The target is the C4-type zinc ribbon domain-containing protein from Cloacimonadota bacterium.

Target sequence: MDKQLELLIMLHDLDLLLKEINNEKKAGFEVTEHKEELRKAKEKVIKGLEPTFLKRYEKLIDRYPRAVAPVIDGICYGCFVTLPTSFVVRKNKNEEVTICPYCGRFIYWFED

Starting binder sequence: NREERLKRKLRKLEKIFRKRLKRFLELIKNAEGFDDFDERFGAIAFYALRRFYRIAEEIEEELLRRARQQ

Predicted starting complex, target first:
């Protein structure tokens, strides 16, 4: 998997977890003490990202609840639109940062 | 067979998020220096698991909604 793509996925996971922790603070949960460790991890990921990708990510998360989505059976699971055939037949999936042409989210394929 | 295709998509989705959860927790554990018995890591893992399940549920609901409209 491309390093930039992997960093985008990790950034997305960290952001969602930090959001979850903030919401649970109002419910009386005692997880806020770990927030600083997660912020440090997020800063390390951001340092490794190309500024253009980081800027797109920030615009996406401001607009949508999720900025990164898997592709399953040729469908973007962010907007649920079938991708063009050129995306489906690619042989180098996950070897570059790829953007859904319909919703603009970062997309990745399952490789297991 | 429409229902079998939906079940197959849901199984693929579960595998994707399970793999993402495992990798995310490995990265946090290594970055923060937690051992397996650290209560702070246990709390982070619980909330990460819950967050990933919520995302999977949202996607499953959307898939079911689209299946009904066909």
């Amino acid at each position: 998997m491309d390093k930039q793509l992997e960093l985008l996925i990790m950034l997305h996971d960290l952001d969602l977890l930090l959001k979850e922790i903030n919401n649970e603070k109002k419910a009386g949960f005692e997880v806020t003490e770990h927030k600083e460790e997660l912020r440090k991890a997020k800063e390390k990921v951001i340092k490794g990202l190309e500024p253009t990708f980081l800027k797109r990510y920030e615009k996406l998360i401001d607009r949508y609840p999720r900025a990164v989505a898997p592709v399953i059976d040729g469908i973007c699971y962010g907007c649920f639109v079938t991708l063009p055939t050129s995306f489906v037949v690619r042989k180098n999936k996950n070897e570059e940062v790829t953007i859904c042409p319909y919703c603009g989210r970062f997309i990745y394929w399952f490789e297991d | 067979n429409r229902e079998e295709r939906l079940k197959r998509k849901l199984r693929k989705l579960e595998k994707i998020f399970r793999k993402r959860l495992k990798r995310f927790l490995e990265l946090i554990k290594n970055a923060e220096g937690f051992d397996d018995f650290d209560e702070r890591f246990g709390a982070i893992a619980f909330y990460a698991l819950r967050r990933f399940y919520r995302i999977a549920e949202e996607i499953e609901e959307e898939l079911l909604r689209r299946a009904r409209q066909q």

Every structure here is computed, and every verdict on binding is a prediction drawn from those structures rather than a measurement.

## Mutant 1: position 32

We begin with asparagine in place of Glu32, a residue of the binder's first helix that lies near the target's Glu37. Introducing it greatly raises the predicted affinity. Asn32 rests against Glu37 and hydrogen-bonds to its backbone, while the binder's Leu27 and Ala31 gain hydrophobic contacts. Removing the repulsion between two carboxylates probably lets this end of the helix settle. This mutant becomes the incumbent, the best design so far.

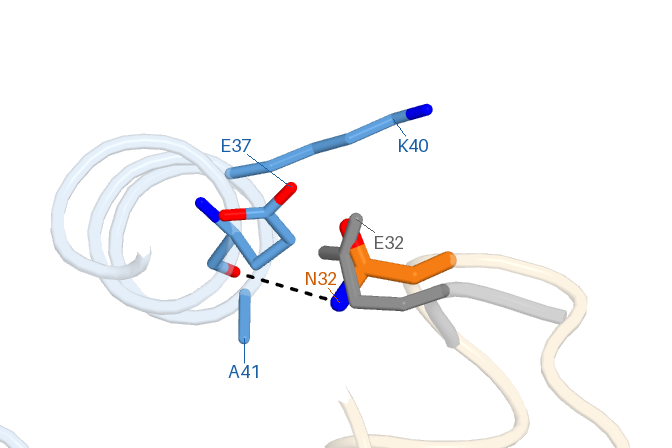
Asparagine in place of Glu32, near Glu37, Lys40 and Ala41, with the old side chain gray, the new one orange and target residues blue. Dashes in these pictures mark polar contacts in a single prediction; the discussion ignores those that don't recur across predictions.

## Mutant 2: position 47

Next comes arginine in place of Tyr47, in the second helix, where the ring grazes the target's Leu17, Glu20 and Glu24. In this mutant, the modelled bond is far weaker than in the incumbent. No reliable pose emerges, so contacts cannot explain the loss, and Tyr47 stays.

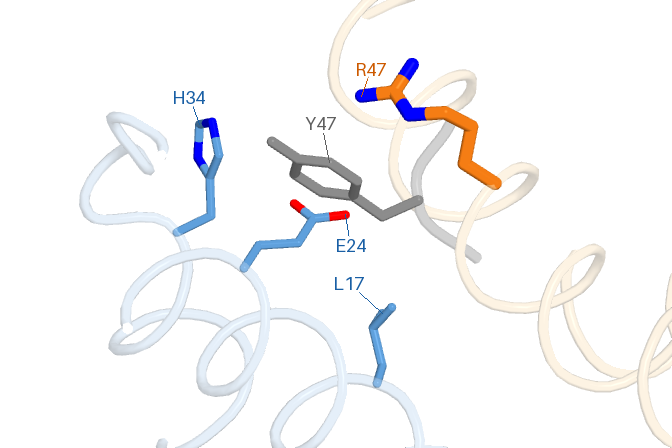
Arginine in place of Tyr47, laid onto the earlier design's pose, with the target's Leu17, Glu24 and His34.

## Mutant 3: position 27

Consider valine in place of Leu27, which reaches from the first helix to the target's Met10, Leu14, Ala41 and Val45. The predicted interaction loses strength against the incumbent. Of those partners, Val27 keeps only Met10. It is presumably too short to span this largely hydrophobic patch, and leucine is retained.

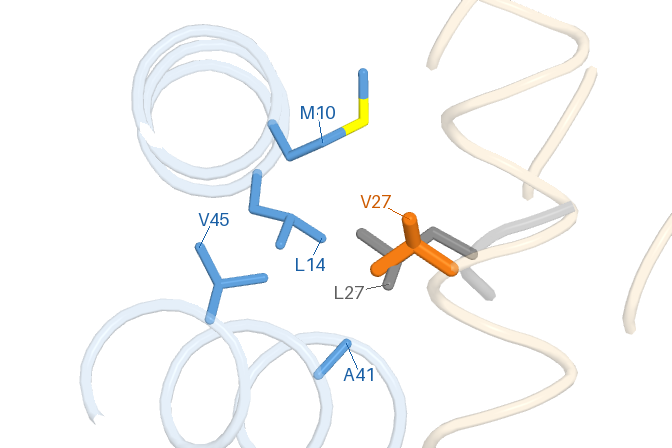
Valine in place of Leu27, with the target's Met10, Leu14, Ala41 and Val45.

## Mutant 4: positions 20 and 40

This mutant has valine in place of Arg20 and methionine in place of Arg40. Arg20 lies against the target's Ile9, pairs with Asp13 and hydrogen-bonds to Tyr108; Arg40 touches the target's His34 and pairs with Glu37. With these replacements, predicted binding gets much worse, and the complex cannot be modelled with confidence. Losing salt bridges on both helices is a plausible cause, though neither replacement can be blamed individually. Both arginines stay.

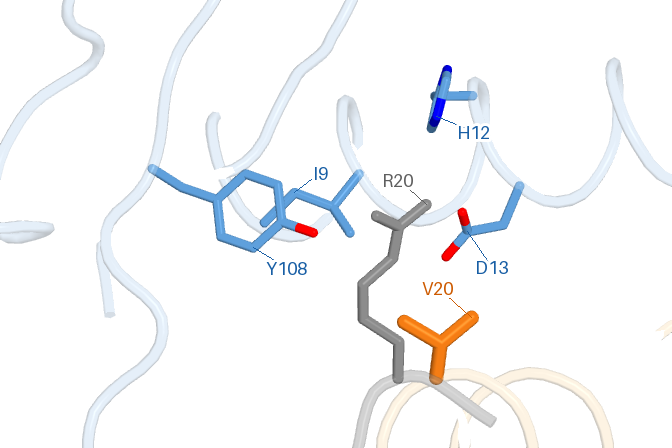
Valine in place of Arg20, with the target's Ile9, His12, Asp13 and Tyr108.

## Mutant 5: position 48

Take tryptophan in place of Ala48, a second-helix residue that just brushes the target's Leu17. Introducing it lowers the predicted affinity. The large ring only skims the target's Asp13 and Leu17, while the binder's Lys15, Ile16 and Leu27 each lose a contact. The bulk seems to shift the binder without finding a pocket, so we keep alanine.

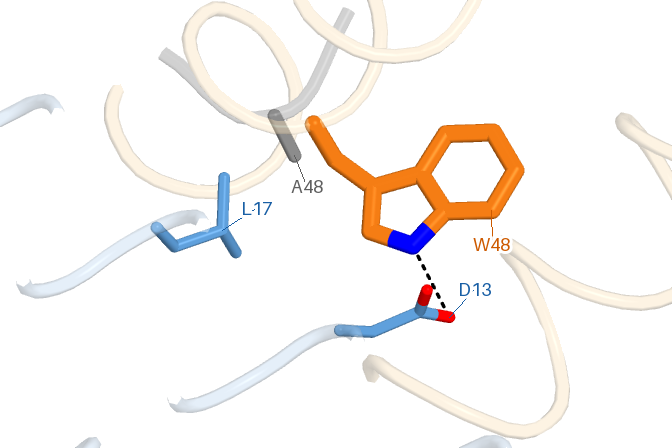
Tryptophan in place of Ala48, with the target's Asp13 and Leu17.

## Mutant 6: position 44

Here we have proline in place of Ile44, which sits in the second helix against the target's His34. The computed bond is far weaker than in the incumbent, with no dependable pose. Proline lacks the backbone hydrogen that a helix uses for bonding, so it may distort this one. Ile44 remains.

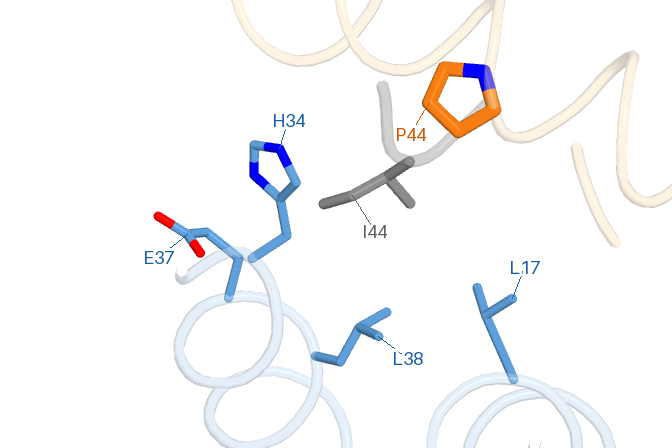
Proline in place of Ile44, laid onto the earlier design's pose, with the target's Leu17, His34, Glu37 and Leu38.

## Mutant 7: position 44

At the same site beside the target's His34, consider tryptophan in place of Ile44. The predicted interaction loses a great deal of strength. Trp44 hydrogen-bonds to the target's His34 and Glu37 and touches Leu38, but the binder's Arg20 stops packing against Tyr108 and its Arg50 loses a salt bridge to Glu20. Taken with proline, this suggests that the site needs a moderate side chain that leaves the helix's shape and seating undisturbed. The incumbent stands.

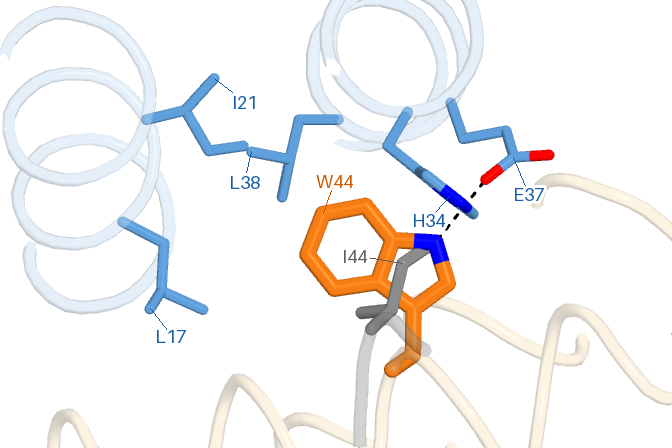
Tryptophan in place of Ile44, with the target's Leu17, Ile21, His34, Glu37 and Leu38.

## Mutant 8: position 30

Now, when it comes to glutamate in place of Asn30, a first-helix residue in marginal contact with the target's Lys44, predicted binding gets better. Glu30 is just as marginal, and the contacts do not explain the gain. Longer-range attraction to the lysine, or glutamate's greater preference for helices, may contribute. This mutant is the new incumbent.

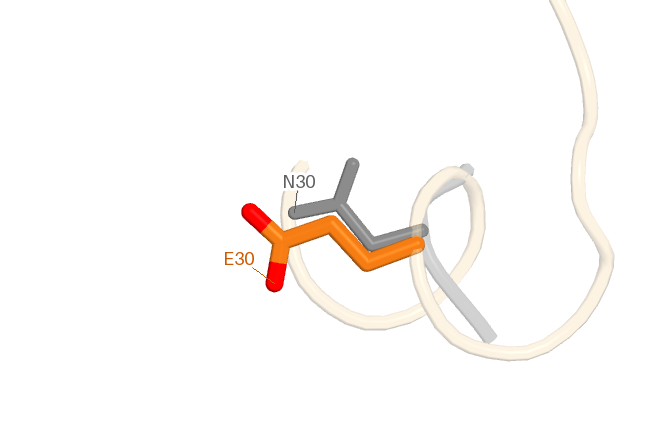
Glutamate in place of Asn30, with no target residue near enough to be drawn.

## Mutant 9: positions 24 and 62

We pair leucine in place of Phe24 with histidine in place of Glu62. Phe24 covers the target's Asp13, Leu14 and Leu17, and Glu62, late in the second helix, leans on the target's Phe80. Introducing the pair lowers the predicted affinity. His62 still meets Phe80, but Leu24 no longer reaches Leu17. Reduced hydrophobic coverage is a reasonable guess, though the two effects cannot be separated. Neither replacement is kept.

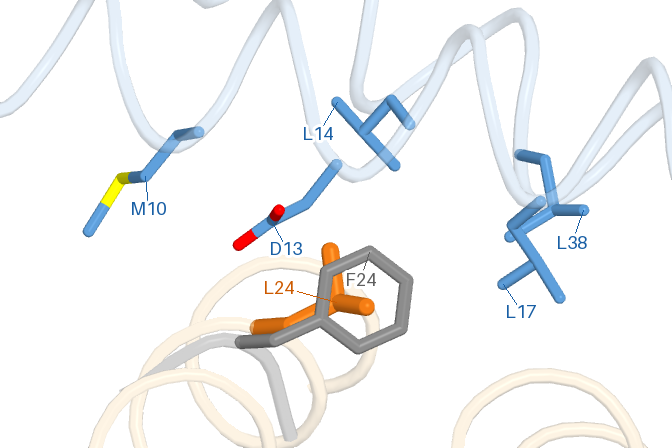
Leucine in place of Phe24, with the target's Met10, Asp13, Leu14, Leu17 and Leu38.

## Mutant 10: position 55

Next is phenylalanine in place of Ile55, which lightly touches the target's Leu16 and Arg66 from the second helix. In this mutant, the predicted bond is much weaker than in the incumbent. Phe55 presses against the target's Arg66 and Pro70, while the binder's Ile16 loses Pro70 and its Lys12 and Leu13 lose Ile72. The ring probably crowds the first helix off that surface, and isoleucine stays.

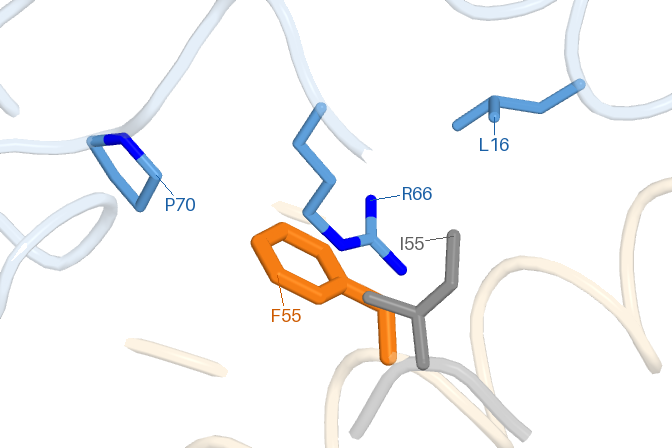
Phenylalanine in place of Ile55, with the target's Leu16, Arg66 and Pro70.

## Mutant 11: position 40

Consider aspartate in place of Arg40, the second-helix residue that touches the target's His34 and forms a salt bridge with Glu37. The modelled interaction loses strength against the incumbent. Asp40 keeps His34 but brings a negative charge close to Glu37, likely turning attraction into repulsion, the reverse of the relief seen at position 32. Arg40 is retained.

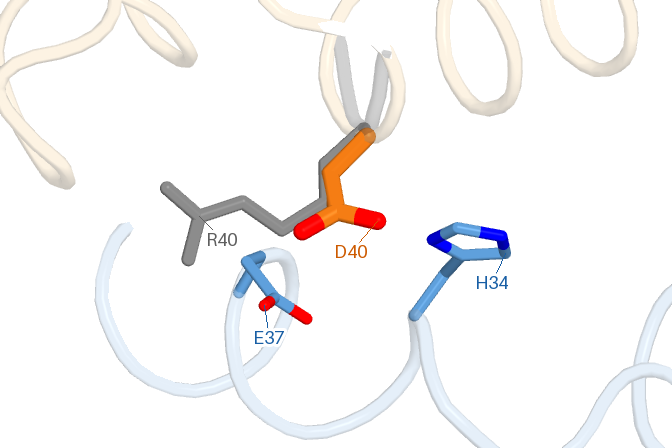
Aspartate in place of Arg40, with the target's His34 and Glu37.

## Mutant 12: positions 13 and 16

The first helix receives isoleucine in place of Leu13 and asparagine in place of Ile16. Both old residues touch the target's Ile72, and Ile16 also meets Pro70, Tyr108 and Phe110. With these replacements, predicted binding gets better. Both new residues lie against Phe110, and Asn16 hydrogen-bonds to the backbone of the target's Glu111. The binder's Lys12 also moves toward those residues, and its Lys9 takes over the salt bridge to the target's Asp73. The helix appears to gain a better grip on the target's terminal loop. Credit belongs to the pair, and both enter the incumbent.

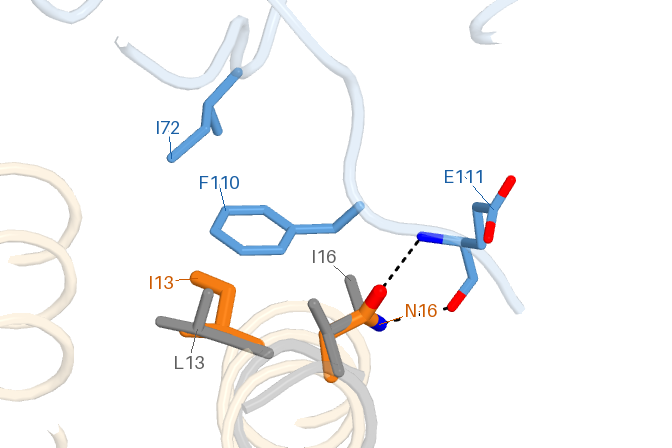
Isoleucine in place of Leu13 and asparagine in place of Ile16, with the old binder laid onto the new pose beside the target's Ile72, Phe110 and Glu111.

## Mutant 13: position 52

Take lysine in place of Phe52, whose ring extends from the second helix to the target's Asp13. Introducing it sharply lowers the predicted affinity. Lys52 does form a salt bridge with Asp13, but this apparently cannot repay the loss of aromatic packing, which may also support the binder's own fold. Phe52 stays.

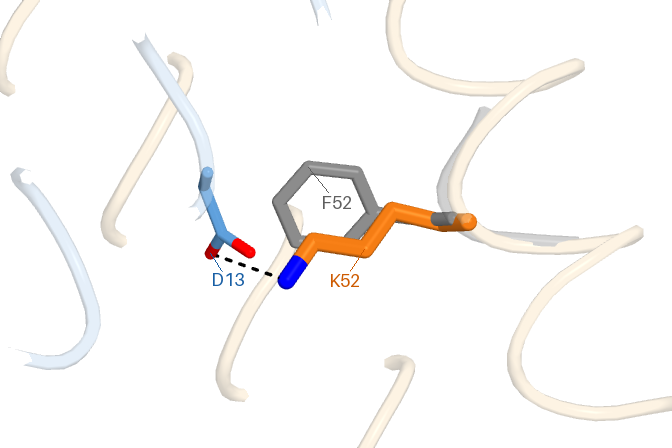
Lysine in place of Phe52, with the target's Asp13.

## Mutant 14: positions 47 and 62

We combine arginine in place of Tyr47 with histidine in place of Glu62. In the incumbent, Tyr47 rests on the target's Val31, and Glu62 on its Tyr77 and Phe80. The computed bond is far weaker than in the incumbent. His62 keeps both neighbors and Arg47 pairs with the target's Glu20 and Glu24, but the binder's Asn16 loses its hydrogen bond to Glu111. Arg47 also fared badly alone, making it the likelier cause; charge may be a poor substitute for this ring. Neither replacement is adopted.

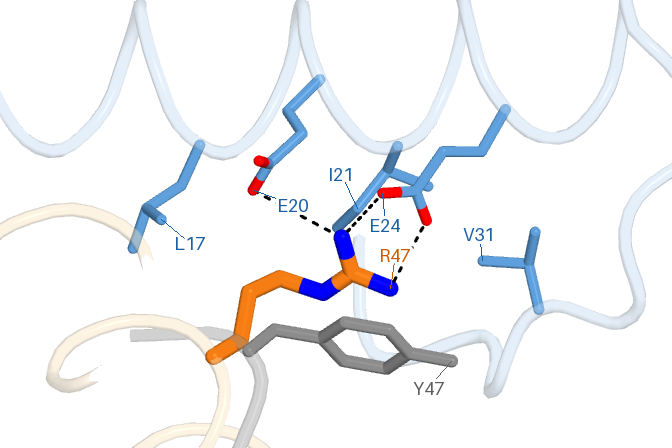
Arginine in place of Tyr47, with the target's Leu17, Glu20, Ile21, Glu24 and Val31.

## Mutant 15: positions 52 and 62

This mutant joins lysine in place of Phe52, beside the target's Asp13, with histidine in place of Glu62, beside its Tyr77 and Phe80. The predicted interaction loses much of the incumbent's strength. His62 adds a hydrogen bond to Tyr77, but Lys52 finds no stable partner, and the binder's Ile59 loses the target's Pro70 and Phe110. Lysine alone already caused a large drop, and histidine does not rescue it. The incumbent is unchanged.

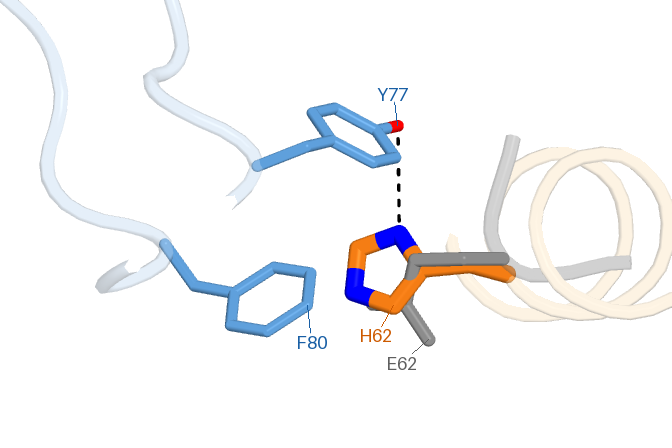
Histidine in place of Glu62, with the target's Tyr77 and Phe80.

## Mutant 16: positions 13 and 24

Consider methionine in place of Ile13, which touches the target's Phe110, together with asparagine in place of Phe24, which covers its Asp13, Leu14 and Leu17. Here predicted binding gets much worse. Met13 keeps Phe110 and adds the target's Ile72, whereas Asn24 only grazes its Met10 and Asp13. Uncovering the two leucines would fit the result with Leu24, although neither replacement at position 24 is tested alone. Ile13 and Phe24 remain.

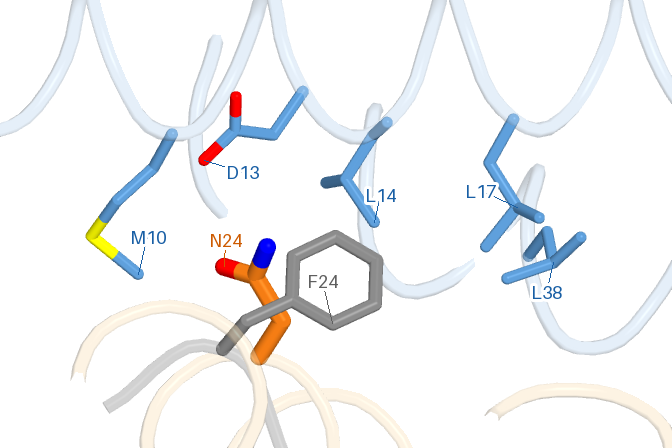
Asparagine in place of Phe24, with the target's Met10, Asp13, Leu14, Leu17 and Leu38.

## What the target wants

The best design is mutant 12, which carries Ile13, Asn16, Glu30 and Asn32. It is predicted to bind far better than the starting binder, with a confidently modelled interface.

Final binder sequence: NREERLKRKLRKIEKNFRKRLKRFLELIKEANGFDDFDERFGAIAFYALRRFYRIAEEIEEELLRRARQQ

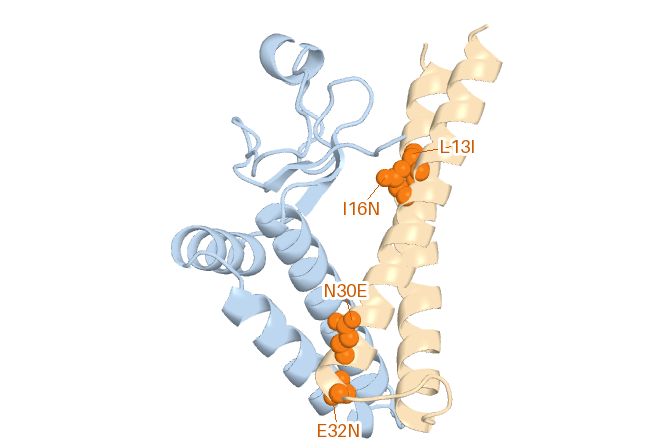
The final complex, with the target pale blue, the binder pale orange and side chains that differ from the start as orange spheres.

The predictions favor a binder whose hydrophobic side chains reach the target's helices: Leu27 on Met10, Ala41 and Val45, Phe52 against Asp13, and probably Phe24 over Leu14 and Leu17. They also favor keeping the binder's Tyr47 by the target's Val31, and its Ile44 by His34.

Around these contacts, the target's acidic residues appear to want positive or neutral partners. The binder's Arg20 pairs with Asp13, its Arg50 and Arg51 with Glu20, and its Arg40 with Glu37, where neutral Asn32 also binds the backbone. At the target's Phe110 and Glu111, the favored combination is hydrophobic Ile13 with hydrogen-bonding Asn16. Glutamate is preferred to asparagine at binder position 30, for uncertain reasons.

The predictions argue against negative charge next to the target's Glu37, a shorter side chain at binder position 27, proline at 44, and large rings at 44, 48 or 55. They also discourage trading the aromatic rings at 47 and 52 for positive charges, even when a new salt bridge forms.